# Substitutions in a nanobody against MntR

The target is the transcriptional regulator MntR from Bacillota: MTINESVENYLETILILSQKSPIVRSIDIATELNFKKSSVSVAMKNLREKEYITMTNEGYIHLTEAGQKIANMVYEKHTFLSGWLENLGVNDKTAAEDACRIEHVISNESFEAIKKYVNKNTRNINL

The starting nanobody, numbered sequentially like the target: QVQLVESGGGLVQPGGSLRLSCAASGFTLRTYLMGWFRQDPGKEREFVAALLAHYDVGAYADSVKGRFTISRDNAKNTLYLQMNNPKPEDTAVYYCARKAGYGISYSPEDYGYWGQGTQVTVSS

Predicted complex (target, then binder):
Amino acid sequence: MTINESVENYLETILILSQKSPIVRSIDIATELNFKKSSVSVAMKNLREKEYITMTNEGYIHLTEAGQKIANMVYEKHTFLSGWLENLGVNDKTAAEDACRIEHVISNESFEAIKKYVNKNTRNINL
Amino acid sequence: QVQLVESGGGLVQPGGSLRLSCAASGFTLRTYLMGWFRQDPGKEREFVAALLAHYDVGAYADSVKGRFTISRDNAKNTLYLQMNNPKPEDTAVYYCARKAGYGISYSPEDYGYWGQGTQVTVSS
């Protein structure tokens, strides 16, 4: 897992958890990803230094504007690619795994081009 | 063709329960952000709950949090809204909707496909 992939995975996870609870803490992330608390703690420090998150004195994690932008893009890539692969006949587990592999390495230019092509040429995938 | 059909509305007593269903056809429900919205006559549609694409994560309006639960049955391609402990304020027409495009939004204007609605009335 590359450093960029790790950053993107954490930011997407924070985004997802924030949809169900206004409070997101390192333990919530560790539980969701099944990672060690120490690994998550190091990752949060790095994200804070990159200014992708803030943390309150209580340890509550919030995405910054920059972090939100990255998280939203990764979420969109994941959901589009997973759904597209499933519509092509790939089983849901394989589609999710392959979407995760693709979403971190594909350029935004290429992703937008694929999305545009797929939306233009399908009967059952609608924007 | 995309179609959403709500059912399960009706009269319910305060403190009771009711389950709304939304049968989806023409697409795989799990791969889209799906929502429940509600509307009183003369007012704009109001967000109730949403279930994220591919994730088992539900988001809820503050007014229903802890009382309503959104879920889906992938085998039946059906979305549900379990309404526990309803209040007279929950009286409305309830709509199932699918988000247009990708991303997370709870604003009705970002949803592109809607069901016909089902009336829920909570007796006073």

All structures and effects on binding described here are model predictions rather than measurements.

1. With A53P, predicted binding is weaker than for the starting design. Both alanine and proline at this CDR2 position rest against target Thr79, so the contacts do not explain the loss. Proline's rigid backbone may suit the loop poorly.

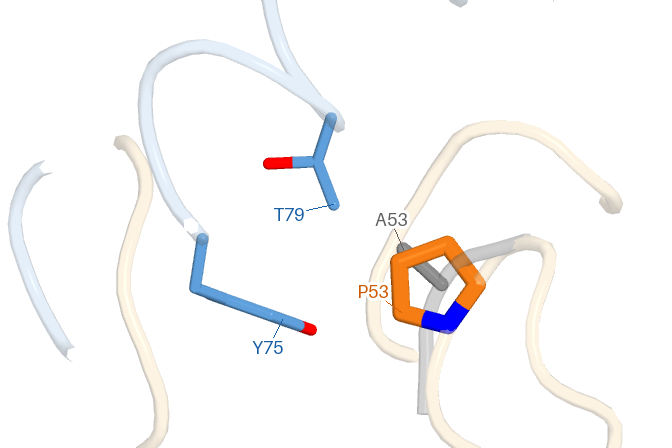
A53P near target Tyr75 and Thr79, with the old side chain gray, the new one orange and target residues blue. Only one of the repeated predictions is pictured each time, with dashes for its possible hydrogen bonds; only those that persist from model to model count as bonds in the text.

2. A100W is predicted to weaken binding greatly. Ala100 in CDR3 has no lasting contact with the target, and with tryptophan the model cannot place the nanobody reliably. The large ring may crowd the surrounding loop.

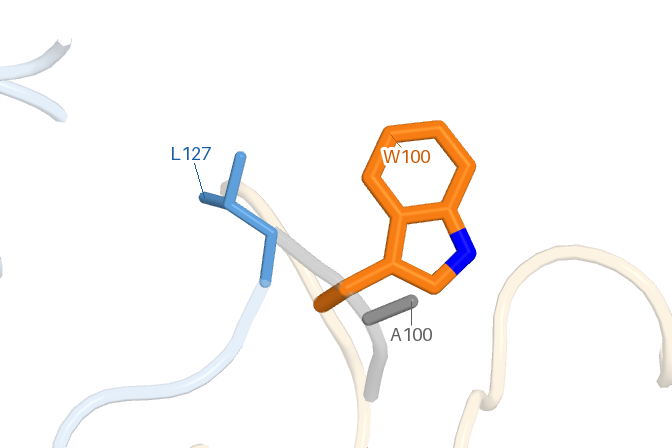
A100W overlaid on the earlier pose, with target Leu127.

3. For Y32K+Y106E, predicted affinity is much lower. Tyr32 in CDR1 makes no regular target contact, while Tyr106 in CDR3 hydrogen-bonds to target Gln19. With charges replacing both rings, no dependable binding position emerges. Either substitution could be responsible.

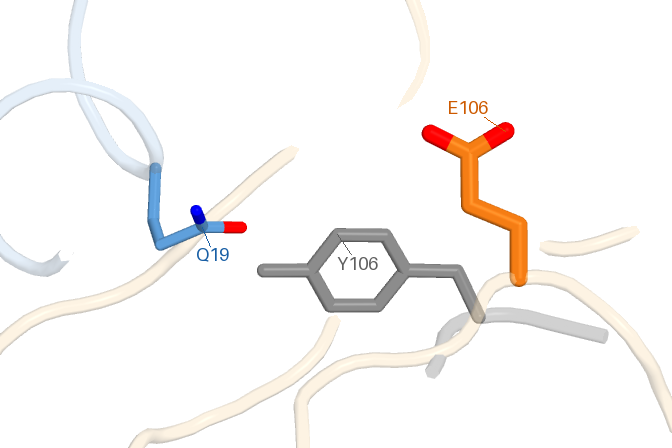
Y106E overlaid on the earlier pose, with target Gln19.

4. H54T+V57S sharply reduces predicted binding. In CDR2, His54 hydrogen-bonds to the backbone of target Thr79 and lies against Thr79 and Ser82, whereas threonine only grazes them. Val57 meets target Ile16 and Lys20, but serine keeps only Lys20. The smaller side chains probably cover too little of these helices, despite new contacts from binder Ala53 and Ala59 to target Tyr75 and Gln19, respectively.

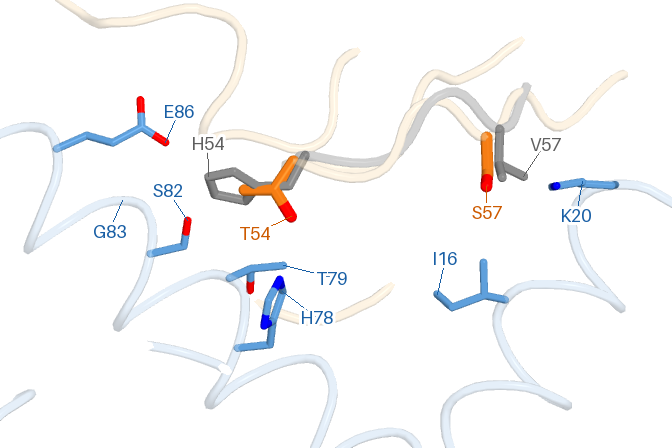
H54T+V57S with target Ile16, Lys20, His78, Thr79, Ser82, Gly83 and Glu86.

5. The R98S candidate is far less likely to bind, by the model. Arg98 in CDR3 only brushes target Leu127, yet serine leaves the complex without a reliable arrangement. So slight a contact hardly explains this, and the arginine may instead support the loop.

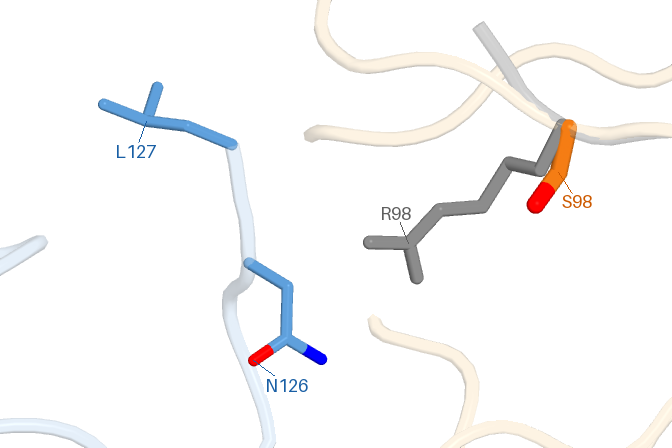
R98S overlaid on the earlier pose, with target Asn126 and Leu127.

6. With T28K, predicted binding is improved. Thr28 in CDR1 skims target Asn87, and the longer lysine also reaches lightly to Glu86. A positive charge near that acidic side chain plausibly helps, although no salt bridge appears. This candidate becomes the current lead.

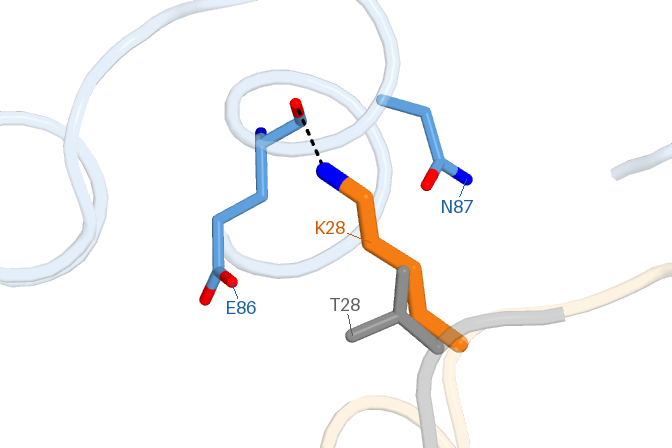
T28K with target Glu86 and Asn87.

7. S107K leaves predicted binding essentially unchanged. Neither serine nor lysine at this CDR3 position keeps up any contact with the target. The current lead still carries only T28K.

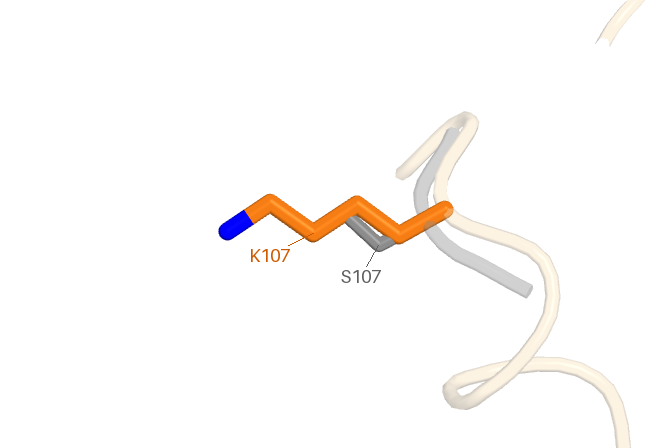
S107K, with no target residue near enough to draw.

8. Predicted binding is much weaker with R30L+G103S. In the current lead, Arg30 of CDR1 forms salt bridges with target Glu86 and Asp92, and Gly103 of CDR3 grazes target Tyr75. The candidate has no trustworthy placement. Leucine cannot pair with those acids, a likely cause, though the serine may contribute too.

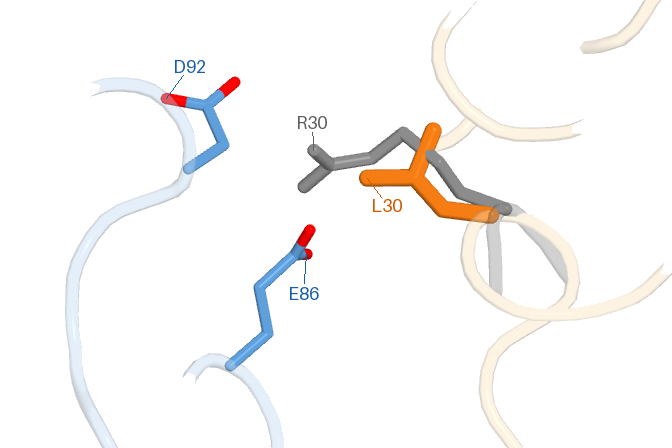
R30L overlaid on the earlier pose, with target Glu86 and Asp92.

9. L52N lowers predicted affinity steeply. Leu52 in CDR2 sits against target Ile16 and Gln19, and with asparagine the model finds no convincing complex. This patch of helix seems to prefer a hydrophobic partner to a polar one of similar size.

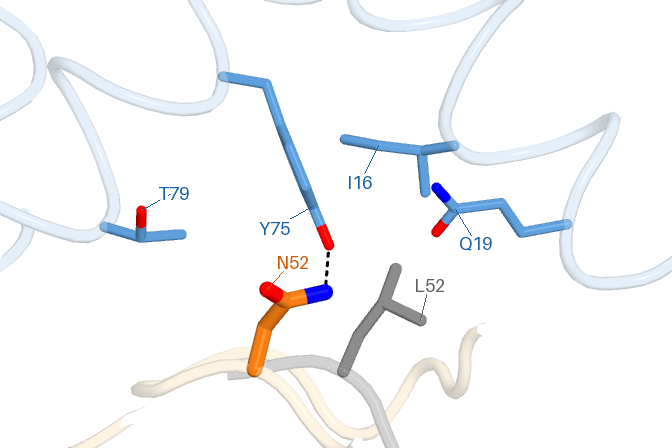
L52N with target Ile16, Gln19, Tyr75 and Thr79.

10. G26S+Y106L is predicted to weaken binding substantially. Position 26 in CDR1 only skims the target's C-terminal end, before and after. Leu106 loses the tyrosine's hydrogen bond to target Gln19, although binder Ala59 now meets that residue. Both candidates lacking Tyr106 fare badly, which suggests it matters, but each carries a second substitution.

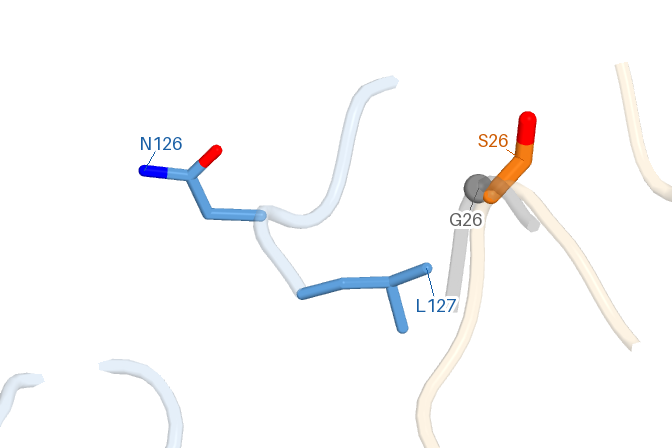
G26S with target Asn126 and Leu127.

11. With L52E, predicted binding is greatly reduced. Glutamate replaces the leucine lying against target Ile16 and Gln19, and the nanobody's placement becomes uncertain. Together with L52N, this suggests that polar groups, charged or neutral, are costly here.

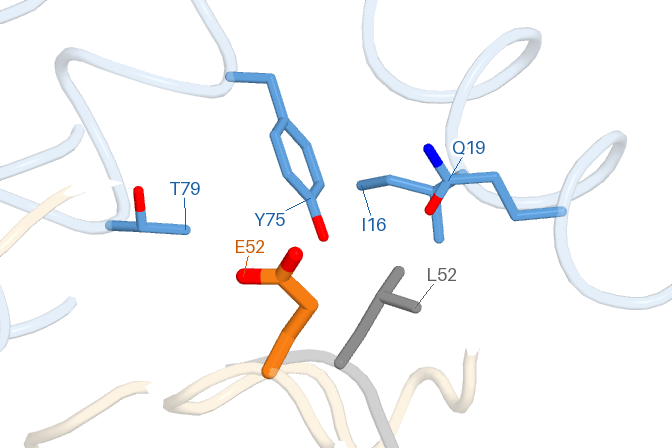
L52E with target Ile16, Gln19, Tyr75 and Thr79.

12. The G26L+G58M candidate is less likely to bind, by the model. Leu26 merely brushes target Leu127, and Met58 in CDR2 stays as loosely associated with target Gln19 and Lys20 as glycine is. Binder Tyr102 even gains a backbone-mediated hydrogen bond with target Thr79, so the contacts leave the decline unexplained. One or both loops may need glycine's flexibility.

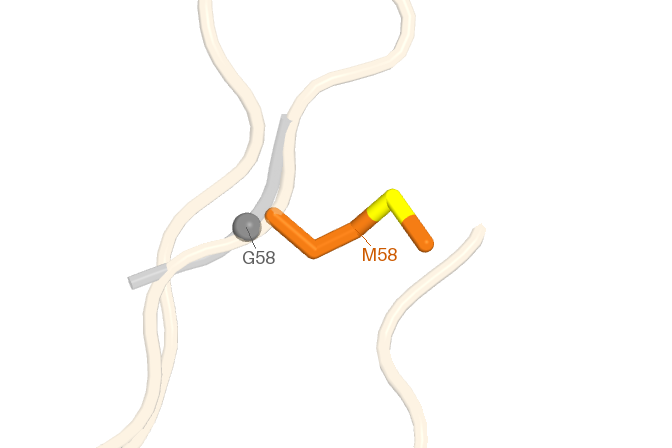
G58M, with no target residue near enough to draw.

13. For R98Y, predicted affinity is far lower. Arg98 has no persistent target contact in the current lead, yet tyrosine leaves the model unsure where the nanobody sits. Since a small and a large replacement both fare badly, arginine probably has a role within the nanobody itself.

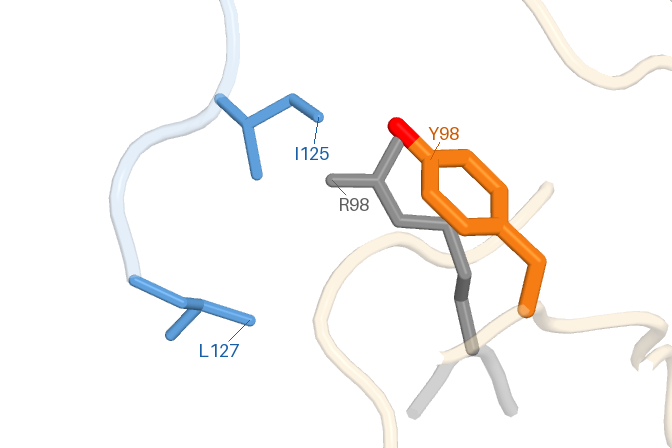
R98Y with target Ile125 and Leu127.

14. T31K makes predicted binding much weaker. Thr31 in CDR1 rests against target Gly83. Lysine keeps that contact, adds target Glu86 and hydrogen-bonds to Asn87, while binder Ala53 and Ala59 also gain contacts. These gains do not explain the outcome, but a short side chain may fit better where glycine lets the helix come close.

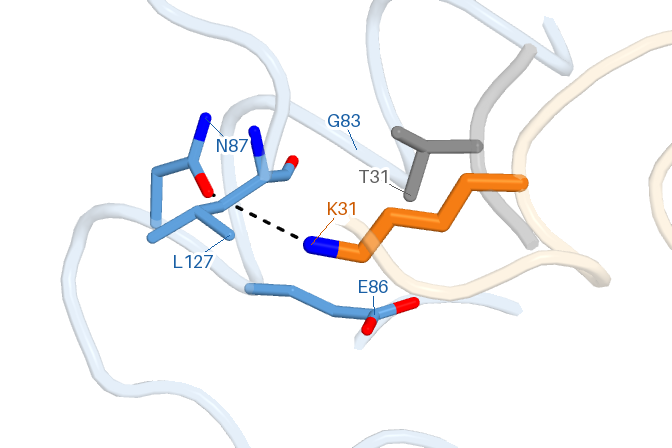
T31K with target Gly83, Glu86, Asn87 and Leu127.

15. L33Q+S107K is predicted to strengthen binding. Neither position 33 in CDR1 nor position 107 engages the target, before or after, but binder Tyr102 gains a hydrogen bond to target Asn119. Since S107K alone is neutral, L33Q appears to matter, by itself or with the lysine, perhaps by adjusting CDR3. Both join T28K in the current lead.

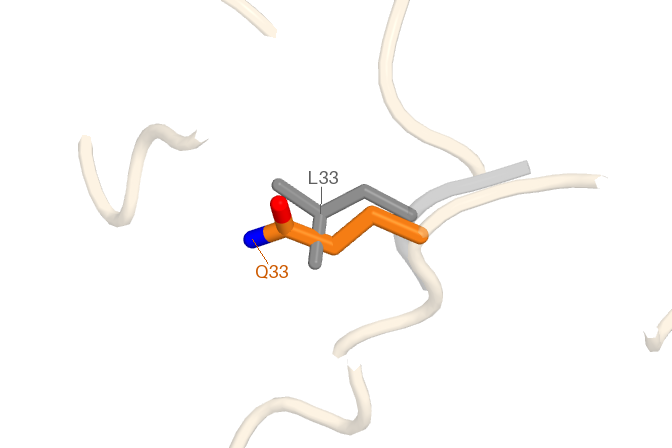
L33Q, with no target residue near enough to draw.

16. With K28Y+V57L, predicted binding is reduced. Tyr28 lies more fully against target Glu86 than lysine does, and Leu57 adds target Ile16 and Gln19 to valine's contact with Lys20. The extra contact brings no net benefit. Losing the positive charge near Glu86 may be the cost, though the two effects cannot be separated.

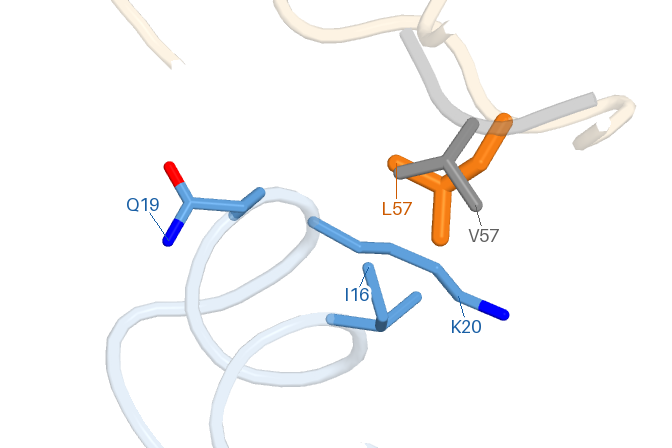
V57L with target Ile16, Gln19 and Lys20.

17. For Y55G+K99L, predicted affinity is higher. Tyr55 in CDR2 hydrogen-bonds to target Glu12 and lies against Ile16, Tyr75 and His78, and glycine gives all of this up. Position 99 in CDR3 stays clear of the target with either residue. Binder His54, however, gains a hydrogen bond to target Glu86. A more flexible CDR2 may settle better, but neither substitution can be credited alone. Both enter the current lead.

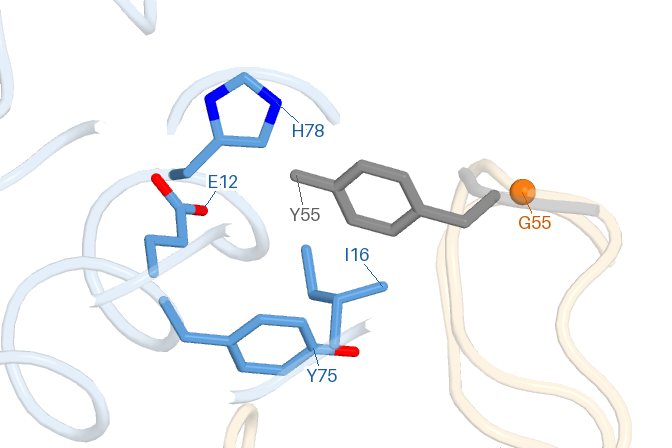
Y55G with target Glu12, Ile16, Tyr75 and His78.

18. Predicted binding is far weaker with A53R+I104V. Ala53 only grazes target Tyr75 and Thr79, whereas arginine hydrogen-bonds to Ser82 and the Thr79 backbone and forms a salt bridge with Glu86. In CDR3, Ile104 meets target Leu15, Gln19 and Tyr75, while valine meets Tyr75 and Thr79. The nanobody shifts: its Arg30 and His54 find new partners, but Lys28, Thr31 and Leu52 lose their respective contacts with target Glu86, Gly83 and Gln19. The new bonds apparently cannot make up for the displaced fit.

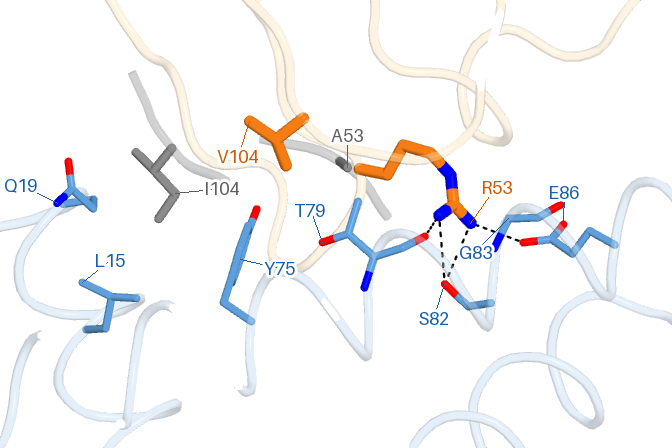
A53R+I104V with target Leu15, Gln19, Tyr75, Thr79, Ser82, Gly83 and Glu86.

The best design is candidate 17, which carries T28K+L33Q+Y55G+K99L+S107K. Its interface is modelled with confidence, and its predicted binding is much stronger than that of the starting nanobody.

Its sequence is: QVQLVESGGGLVQPGGSLRLSCAASGFKLRTYQMGWFRQDPGKEREFVAALLAHGDVGAYADSVKGRFTISRDNAKNTLYLQMNNPKPEDTAVYYCARLAGYGISYKPEDYGYWGQGTQVTVSS

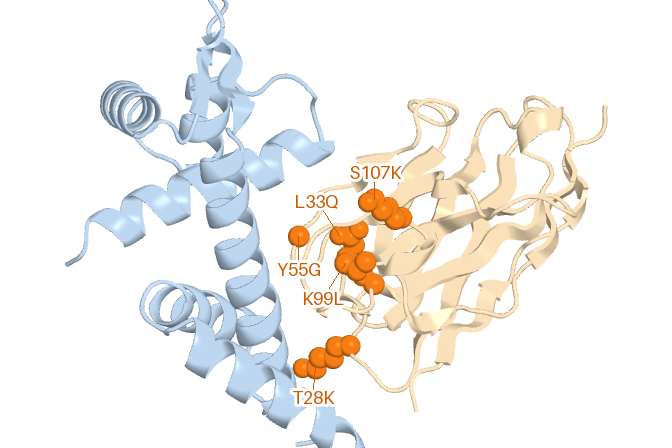
The final complex, with the target pale blue, the nanobody pale orange and the side chains that differ from the start as orange spheres.

On this helical face of MntR, the predictions favor positive and hydrogen-bonding groups around target Glu86. Binder Arg30 supplies a salt bridge, Lys28 bonds to its backbone, and His54 bonds to it while also holding target Thr79 and Ser82. Beside them, position 31 does better with short threonine than with lysine against target Gly83.

Around target Leu15, Gln19, Lys20 and Tyr75, the predictions favor aliphatic side chains at binder Leu52, Val57 and Ile104, with Tyr106 hydrogen-bonding to Gln19. The evidence is clearest for Leu52, since the others change only in pairs. Binder Tyr102, never varied, spreads its ring across target Glu76, Thr79, Phe80 and Lys115 and bonds to Asn119.

The predictions argue against polar residues at binder position 52, proline at 53, tryptophan at 100 and replacing Arg98. They also warn against choosing substitutions simply because they add contacts. Several candidates with new contacts fare worse, while the favored design gives up those of Tyr55 and carries Gln33, Leu99 and Lys107, which make no lasting contact with the target.